Scientist: The target is an SRPBCC domain-containing protein from Arthrobacter.

Target sequence: MSQAPDAFGELTRDGDAVDVRLTMNYDVAAENLWQAITTASHLASWFATVEGELTEGGRCHVVFNEDNPEQRINGTIEECVTAQRLVLGWEMESHPDSTVIAELSDAGSPGSGPGTTLVLEHLRMRDDTAAAYAAGWQAYLEALEGHLAGRTDIKDRWETRWQALLPVYLHSVSELQH

Starting minibinder: MSEFREFLREVLRILPEMYYKRNGEPFEFDEEIAEDIIDELEEKAPKLGPMHAAFYIAEKAEEYIDKLQ

Predicted complex (target, then binder):
């Protein structure tokens, strides 16, 4: 009966919207993690095709489904502090804008070697997409761990993880206070 | 019925219930409308990435709500 706590994202009501906060530790130095989340070739391995510039004031496009490229996210880089913090305006056509924040902090220790804590937040999500987005972010953060470990089949596993996480996050959203 | 299909039925219970509760209206699950939408979701959603699937699922839940009205 005991299910390991698979869903570690924290959902909170934010007015009519929902915020998610996910915290995950990676066994790499912050500079290595930063490269994995800001370099197109790395992103393509664990996340999506990202086009454009991930620098402050830059714009990018995130394409998850190449069969329907009009379904893409337009990103505006509002803040970019190398190996520390990325703030991205997350814009979809016909939907309210939201904000993604990635923050890195040192989690290394003398006995464990290099380590970095990533705190990922997605602010002002629609409540009817929040469960699937939270499950998606967690599945991608788990895929990032596989990428950093040198795995090459990590995208094959995200669907299984995403589908397993969906019911848990859907239940969490359904319990949020108005 | 697959685990994913059962999840999709829960989506069509929970998301519309949130919508109708917010509008102060009663919600009644319509099996025939739901089955048609679930068939499409079950076929197409697994072929998308998480963020596209999230949008697609929400869009279909809105379509379900529209058909109830």
């Amino acid at each position: 009966m005991s299910q390991a706590p698979d869903a570690f994202g924290e959902l909170t009501r934010d007015g009519d919207a929902v915020d998610v906060r996910l915290t995950m530790n990676y066994d790499v130095a912050a500079e290595n993690l930063w490269q994995a989340i800001t370099t197109a070739s790395h992103l393509a391995s664990w996340f999506a095709t990202v086009e454009g510039e991930l620098t402050e004031g830059g714009r990018c496009h995130v394409v998850f489904n190449e069969d329907n490229p009009e379904q893409r996210i337009n990103g505006t880089i509002e803040e970019c502090v190398t190996a520390q913090r990325l703030v991205l305006g997350w814009e979809m056509e016909s939907h309210p804008d939201s904000t993604v924040i990635a923050e890195l902090s040192d989690a290394g220790s003398p006995g464990s070697g290099p380590g970095t804590t990533l705190v990922l937040e997605h602010l002002r999500m629609r409540d009817d997409t929040a469960a699937a987005y939270a499950a998606g972010w967690q599945a991608y953060l788990e895929a990032l761990e596989g990428h950093l470990a040198g795995r090459t089949d990590i995208k094959d596993r995200w669907e299984t993880r995403w589908q397993a996480l969906l019911p848990v996050y859907l239940h969490s959203v359904s319990e949020l206070q108005h | 019925m697959s685990e994913f299909r059962e999840f999709l039925r829960e989506v069509l219970r929970i998301l519309p219930e949130m919508y109708y509760k917010r509008n102060g209206e009663p919600f009644e699950f319509d099996e025939e409308i739901a089955e048609d939408i679930i068939d499409e979701l079950e076929e197409k959603a697994p072929k998308l990435g998480p963020m596209h699937a999230a949008f697609y699922i929400a869009e279909k839940a809105e379509e379900y709500i529209d058909k109830l009205q």

All structures and outcomes here come from computed predictions, not from measurements.

Is R22K in the binder a gain-of-affinity replacement?

Colleague: No, predicted affinity is about the same. R22 sits in a binder loop, forming a salt bridge with target D127 while lying near the like charge of target R13. Lysine keeps the bridge and avoids that close approach, to no clear benefit. The starting design remains the running best.

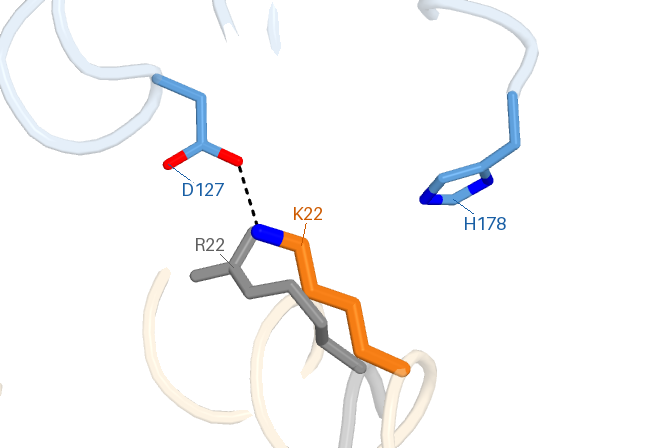
R22K near target D127 and H178, with the old side chain in gray, the new one in orange and target residues in blue. Throughout, dashed lines are the polar contacts of just the one model drawn; the text follows the consensus of the predictions, so the two can differ.

Scientist: Is G49A likely to hurt the interaction?

Colleague: Yes, it is predicted to hurt. The binder's loop glycine only grazes target W158, whereas alanine rests against target F64. Glycine allows backbone shapes that other residues resist, so the added methyl may strain the loop or crowd this spot.

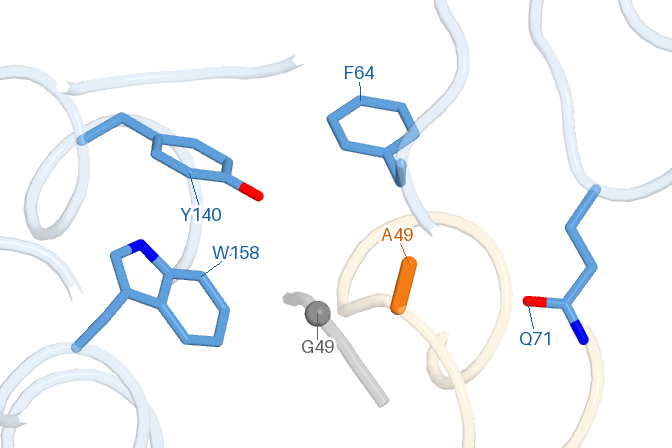
G49A with target F64, Q71, Y140 and W158.

Scientist: Is M18L tolerated without loss of affinity?

Colleague: No, modelled affinity falls. M18, in the binder's first helix, lies against target D127 and V173. Leucine meets target Q177 instead, and binder A54 picks up target T129. The branched side chain may be unable to follow the path of the flexible methionine.

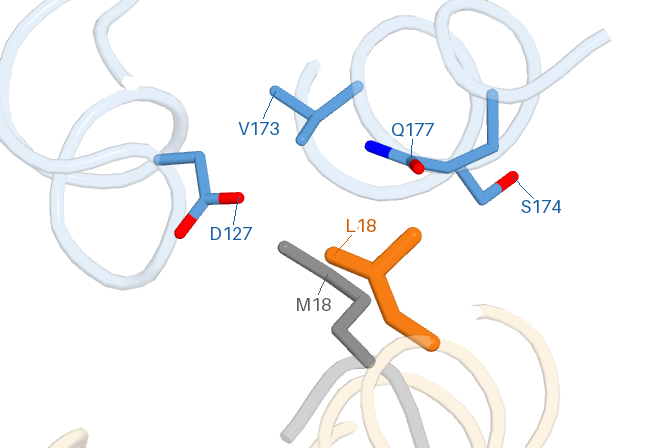
M18L with target D127, V173, S174 and Q177.

Scientist: Does E10L gain affinity?

Colleague: No, it reduces predicted affinity. This first-helix glutamate just brushes target L170, and leucine makes fuller contact there. Binder F4 also gains target W162 and L166, and binder A54 gains target T129. These added contacts don't explain the loss.

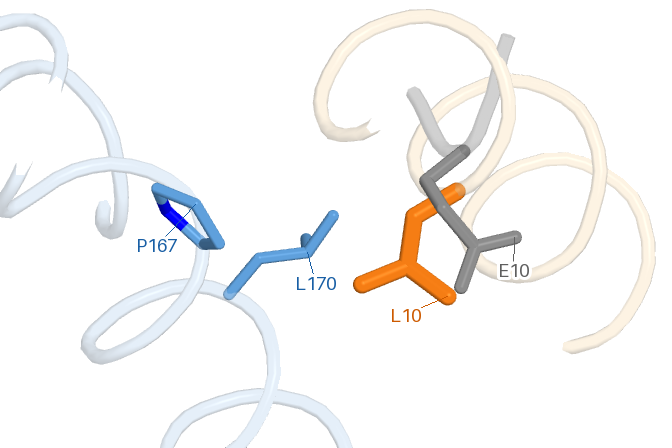
E10L beside target P167 and L170.

Scientist: Would P50D harm the interaction with the target?

Colleague: Yes, and the predicted harm is large. P50, in the binder's third helix, nestles against target G136, Y140, W158 and W162. The mutant cannot be placed reliably on the target, so its contacts are unknown. Burying a negative charge among those aromatic rings is probably costly.

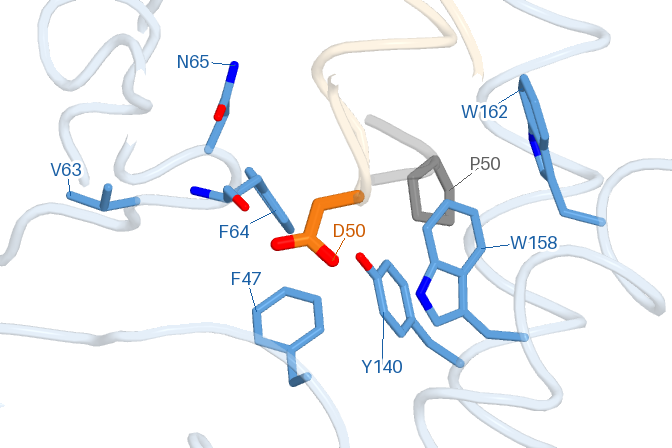
P50D laid onto the earlier design's pose, with target residues including F64, Y140, W158 and W162.

Scientist: Can the binder take P46F without losing affinity?

Colleague: No, it is expected to lose affinity. P46, in the second helix, sits at the edge of contact with target E159 and Q163. Phenylalanine leans on target Q163, but that polar partner may offer too little to make up for losing proline's constraint on the backbone.

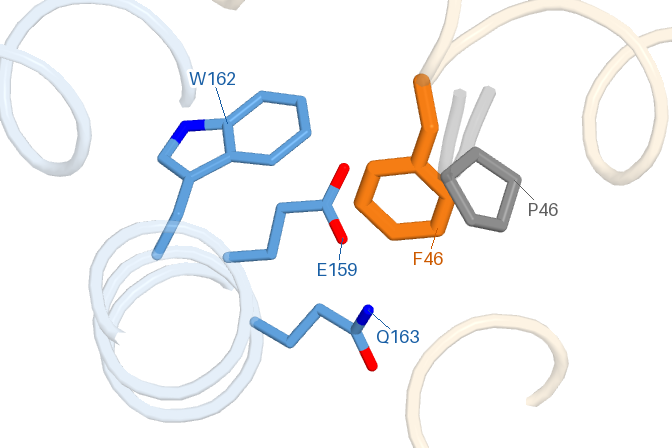
P46F with target E159, W162 and Q163.

Scientist: Is E62L a replacement that raises affinity?

Colleague: No, computed affinity drops. E62, in the binder's third helix, forms a salt bridge with target R126, though it also lies near the negative charge of target D128. Leucine hardly reaches either. The lost attraction seems to matter more than the relieved repulsion.

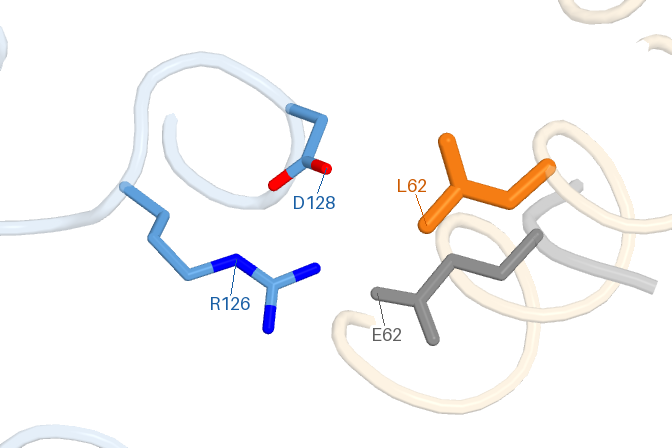
E62L beside target R126 and D128.

Scientist: Is M51I likely to weaken the interaction?

Colleague: Yes, predicted binding is far weaker. M51, in the binder's third helix, occupies a pocket lined by target F64, Y133, G136, W137 and Y140. Isoleucine touches the same residues, so the contacts alone don't explain the drop. Its branch close to the backbone may fit the pocket or the helix poorly.

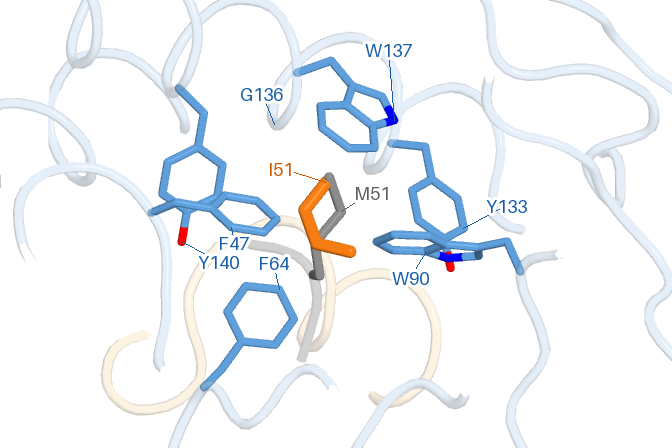
M51I among target residues including F64, Y133, G136, W137 and Y140.

Scientist: Is M51F tolerated without loss of affinity?

Colleague: Yes, and predicted affinity even improves. Phenylalanine keeps target F64, Y133, W137 and Y140, gives up G136 and reaches W90. A flat, rigid ring plausibly suits this aromatic lining. Elsewhere, binder Y19 takes over contact with target D127 from binder M18 and R22, and binder A54 meets target T129. This mutant becomes the running best.

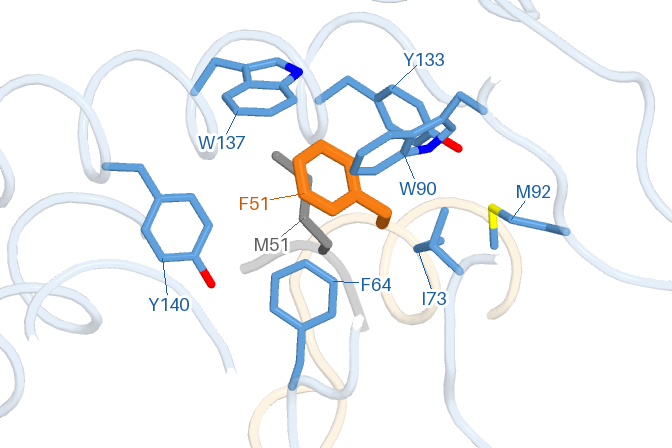
M51F among target residues including F64, W90, Y133, W137 and Y140.

Scientist: With F51 now in the binder, does R22K add affinity?

Colleague: No, modelled affinity is essentially unchanged. In this design neither arginine nor lysine at the loop position holds a lasting contact with the target, so there appears to be little for the replacement to alter. The binder keeps R22.

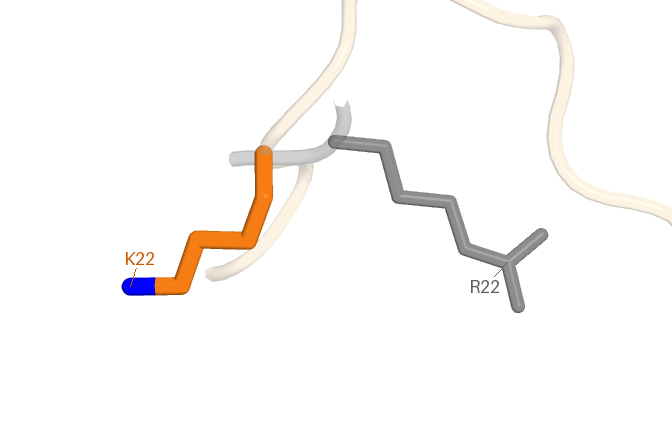
R22K, with no target residue close enough to be drawn.

Scientist: Should I expect F4A to hurt the interaction?

Colleague: Yes, it is predicted to weaken it. F4, in the binder's first helix, covers target W162, Q163 and L166, while alanine only skims Q163. Binder F7 gains target W162 and Q163, and binder E10 gains target P167, but binder P50 and A53 both lose target W162. The large ring may help seat both helices against this part of the target.

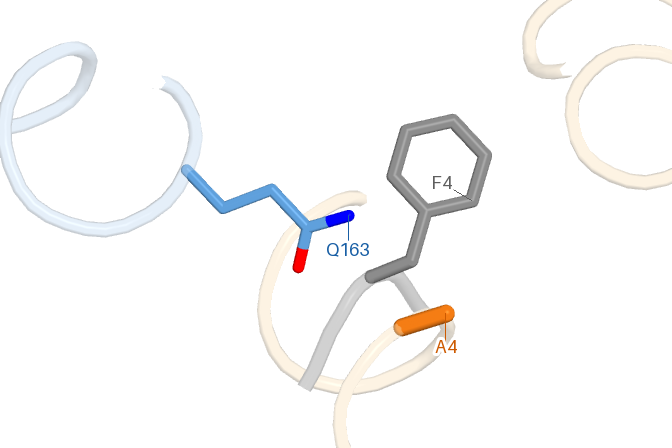
F4A near target Q163, with the old binder laid onto the new pose.

Scientist: Does affinity hold up with F51L?

Colleague: No, the computed loss is large. Leucine retains phenylalanine's pocket partners and adds target F47 and G136. Around it, target D127 returns from binder Y19 to binder M18 and R22, binder H52 trades target R72 for F64, and binder A54 loses target T129. I infer that leucine can touch the pocket walls without filling the space as an aromatic ring does.

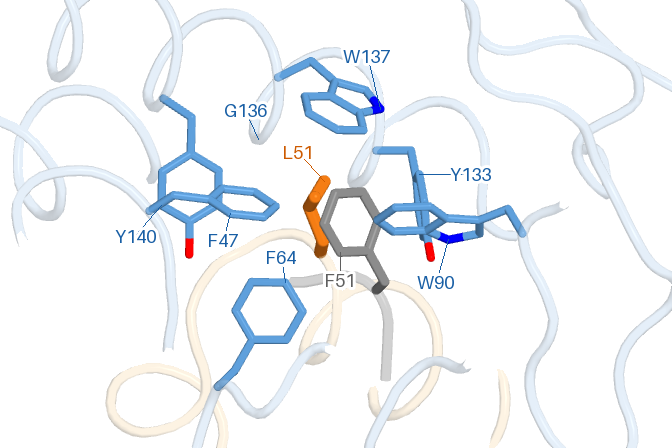
F51L among target F47, F64, W90, Y133, G136, W137 and Y140.

Scientist: Is P50I a gain-of-affinity replacement?

Colleague: No, it lowers predicted affinity. In the running best, this proline contacts target F64, G136, Y140, W158 and W162. Isoleucine loses F64 and Y140 from that set and adds target A132. The backbone of binder F51 gains a hydrogen bond to target Y133, but binder A53 loses target W162. Proline's compact ring probably fits here in a way that hydrophobicity alone cannot supply.

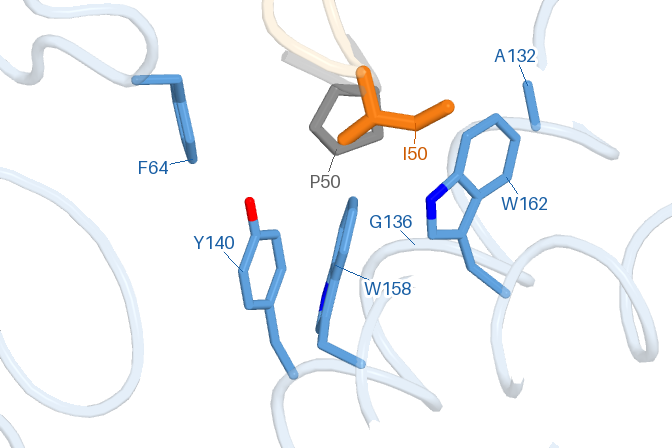
P50I with target F64, A132, G136, Y140, W158 and W162.

Scientist: Is F51W likely to damage the interaction?

Colleague: Yes, modelled binding is much weaker. Tryptophan keeps the pocket contacts and extends to target I73 and M92, while target D127 again pairs with binder M18 and R22 instead of Y19. The larger ring may be too bulky to settle comfortably, even though it reaches more of the target.

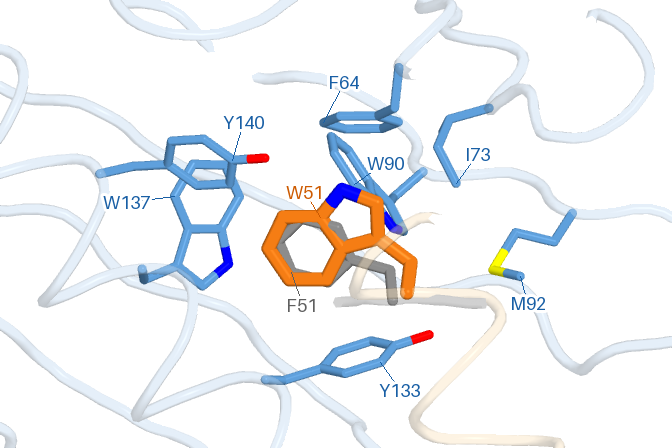
F51W among target F64, I73, W90, M92, Y133, W137 and Y140.

Scientist: Is P46N tolerated at no cost to affinity?

Colleague: No, predicted affinity declines. Proline's faint contacts with target E159 and Q163 give way to no persistent contact, and binder Y19 loses target D127. Since both an aromatic and a small polar replacement fare worse here, proline may matter mainly for the binder's local shape.

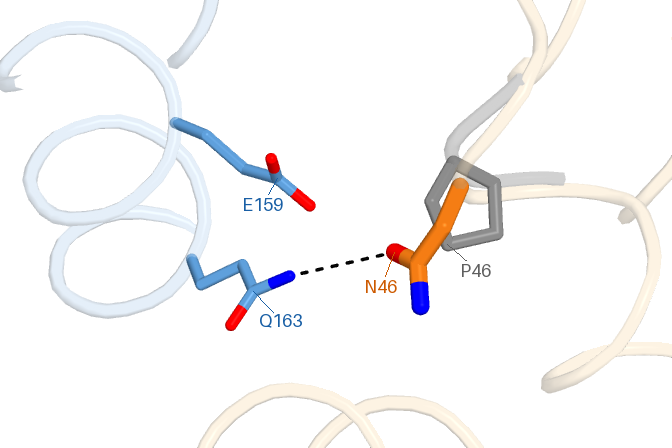
P46N near target E159 and Q163.

Scientist: Does L15F bring a gain in affinity?

Colleague: Yes, predicted affinity improves. L15, in the binder's first helix, scarcely reaches target D128, whereas phenylalanine lies against it. Binder Y19 gains a hydrogen bond to the backbone of target D127, and binder F51 gains target M92. Aspartate is no obvious partner for a nonpolar ring, so the benefit may come from filling space and seating the binder better. L15F joins M51F in the running best.

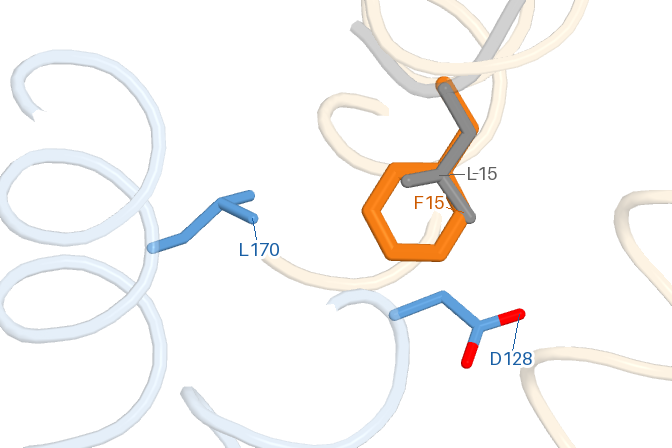
L15F with target D128 and L170.

Scientist: Would I14L hurt the interaction?

Colleague: No, it is expected to stay about the same. Isoleucine and leucine at this first-helix position both rest on target L170, which suggests that either shape supplies the hydrophobic contact. The running best keeps I14.

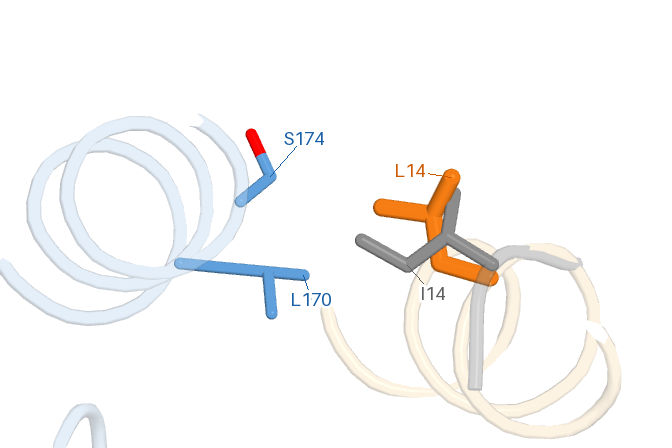
I14L beside target L170 and S174.

Scientist: Is H52F tolerated without loss of affinity?

Colleague: Yes, with computed affinity about unchanged. At this third-helix position, both rings contact target Q71, R72, I73 and M92, although binder F51 loses target I73 and M92 in the mutant. Histidine's polar atoms seem dispensable, but a greasier ring brings no clear gain, so the binder keeps H52.

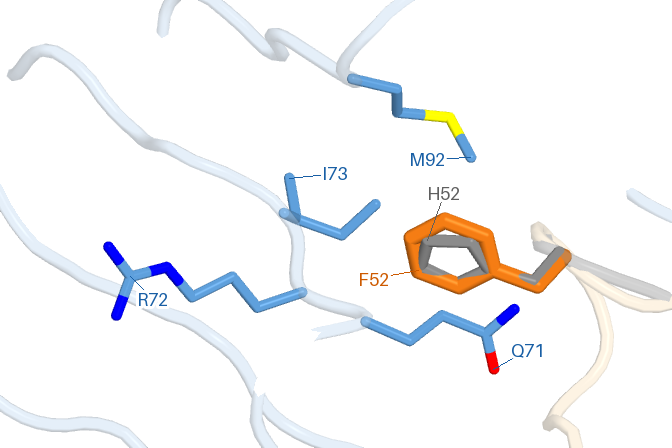
H52F with target Q71, R72, I73 and M92.

Scientist: Which design is best overall?

Colleague: The one carrying M51F and L15F. It is predicted to bind far better than the start, and its interface is modelled with confidence.

Final sequence: MSEFREFLREVLRIFPEMYYKRNGEPFEFDEEIAEDIIDELEEKAPKLGPFHAAFYIAEKAEEYIDKLQ

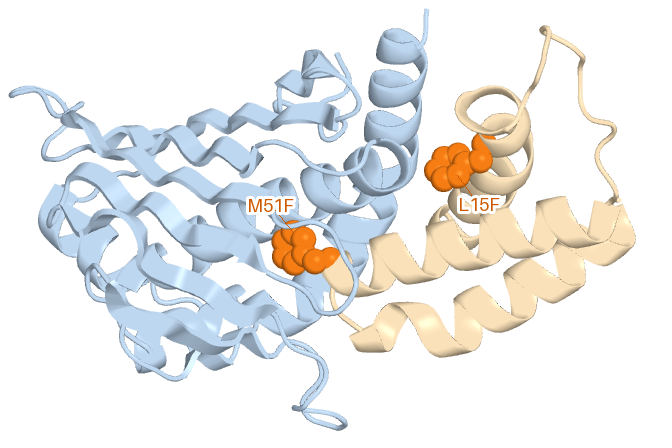
The final complex, with the target in pale blue, the binder in pale orange and the changed side chains, F15 and F51, as orange spheres.

Scientist: What does this target want from a binder?

Colleague: The predictions favor phenylalanine at binder position 51, in the pocket formed by target F64, I73, W90, M92, Y133, W137 and Y140. Methionine serves less well, and isoleucine, leucine and tryptophan each bring a large setback. Next door, they favor proline at binder position 50, against target Y140, W158 and W162, over isoleucine and especially aspartate.

Along the binder's first helix, they favor a large ring at position 4 against target W162, Q163 and L166, phenylalanine at 15 against target D128, and methionine over leucine at 18. Binder E10, P46, G49 and E62 are also better kept than exchanged for the residues tried. There is more freedom at binder positions 14, 22 and 52, where a similar side chain changes little.

The predictions argue against putting charge into the aromatic patch, shrinking binder F4, or assuming that a greasier side chain with more contacts must help. On this target, they appear to reward a close match in shape.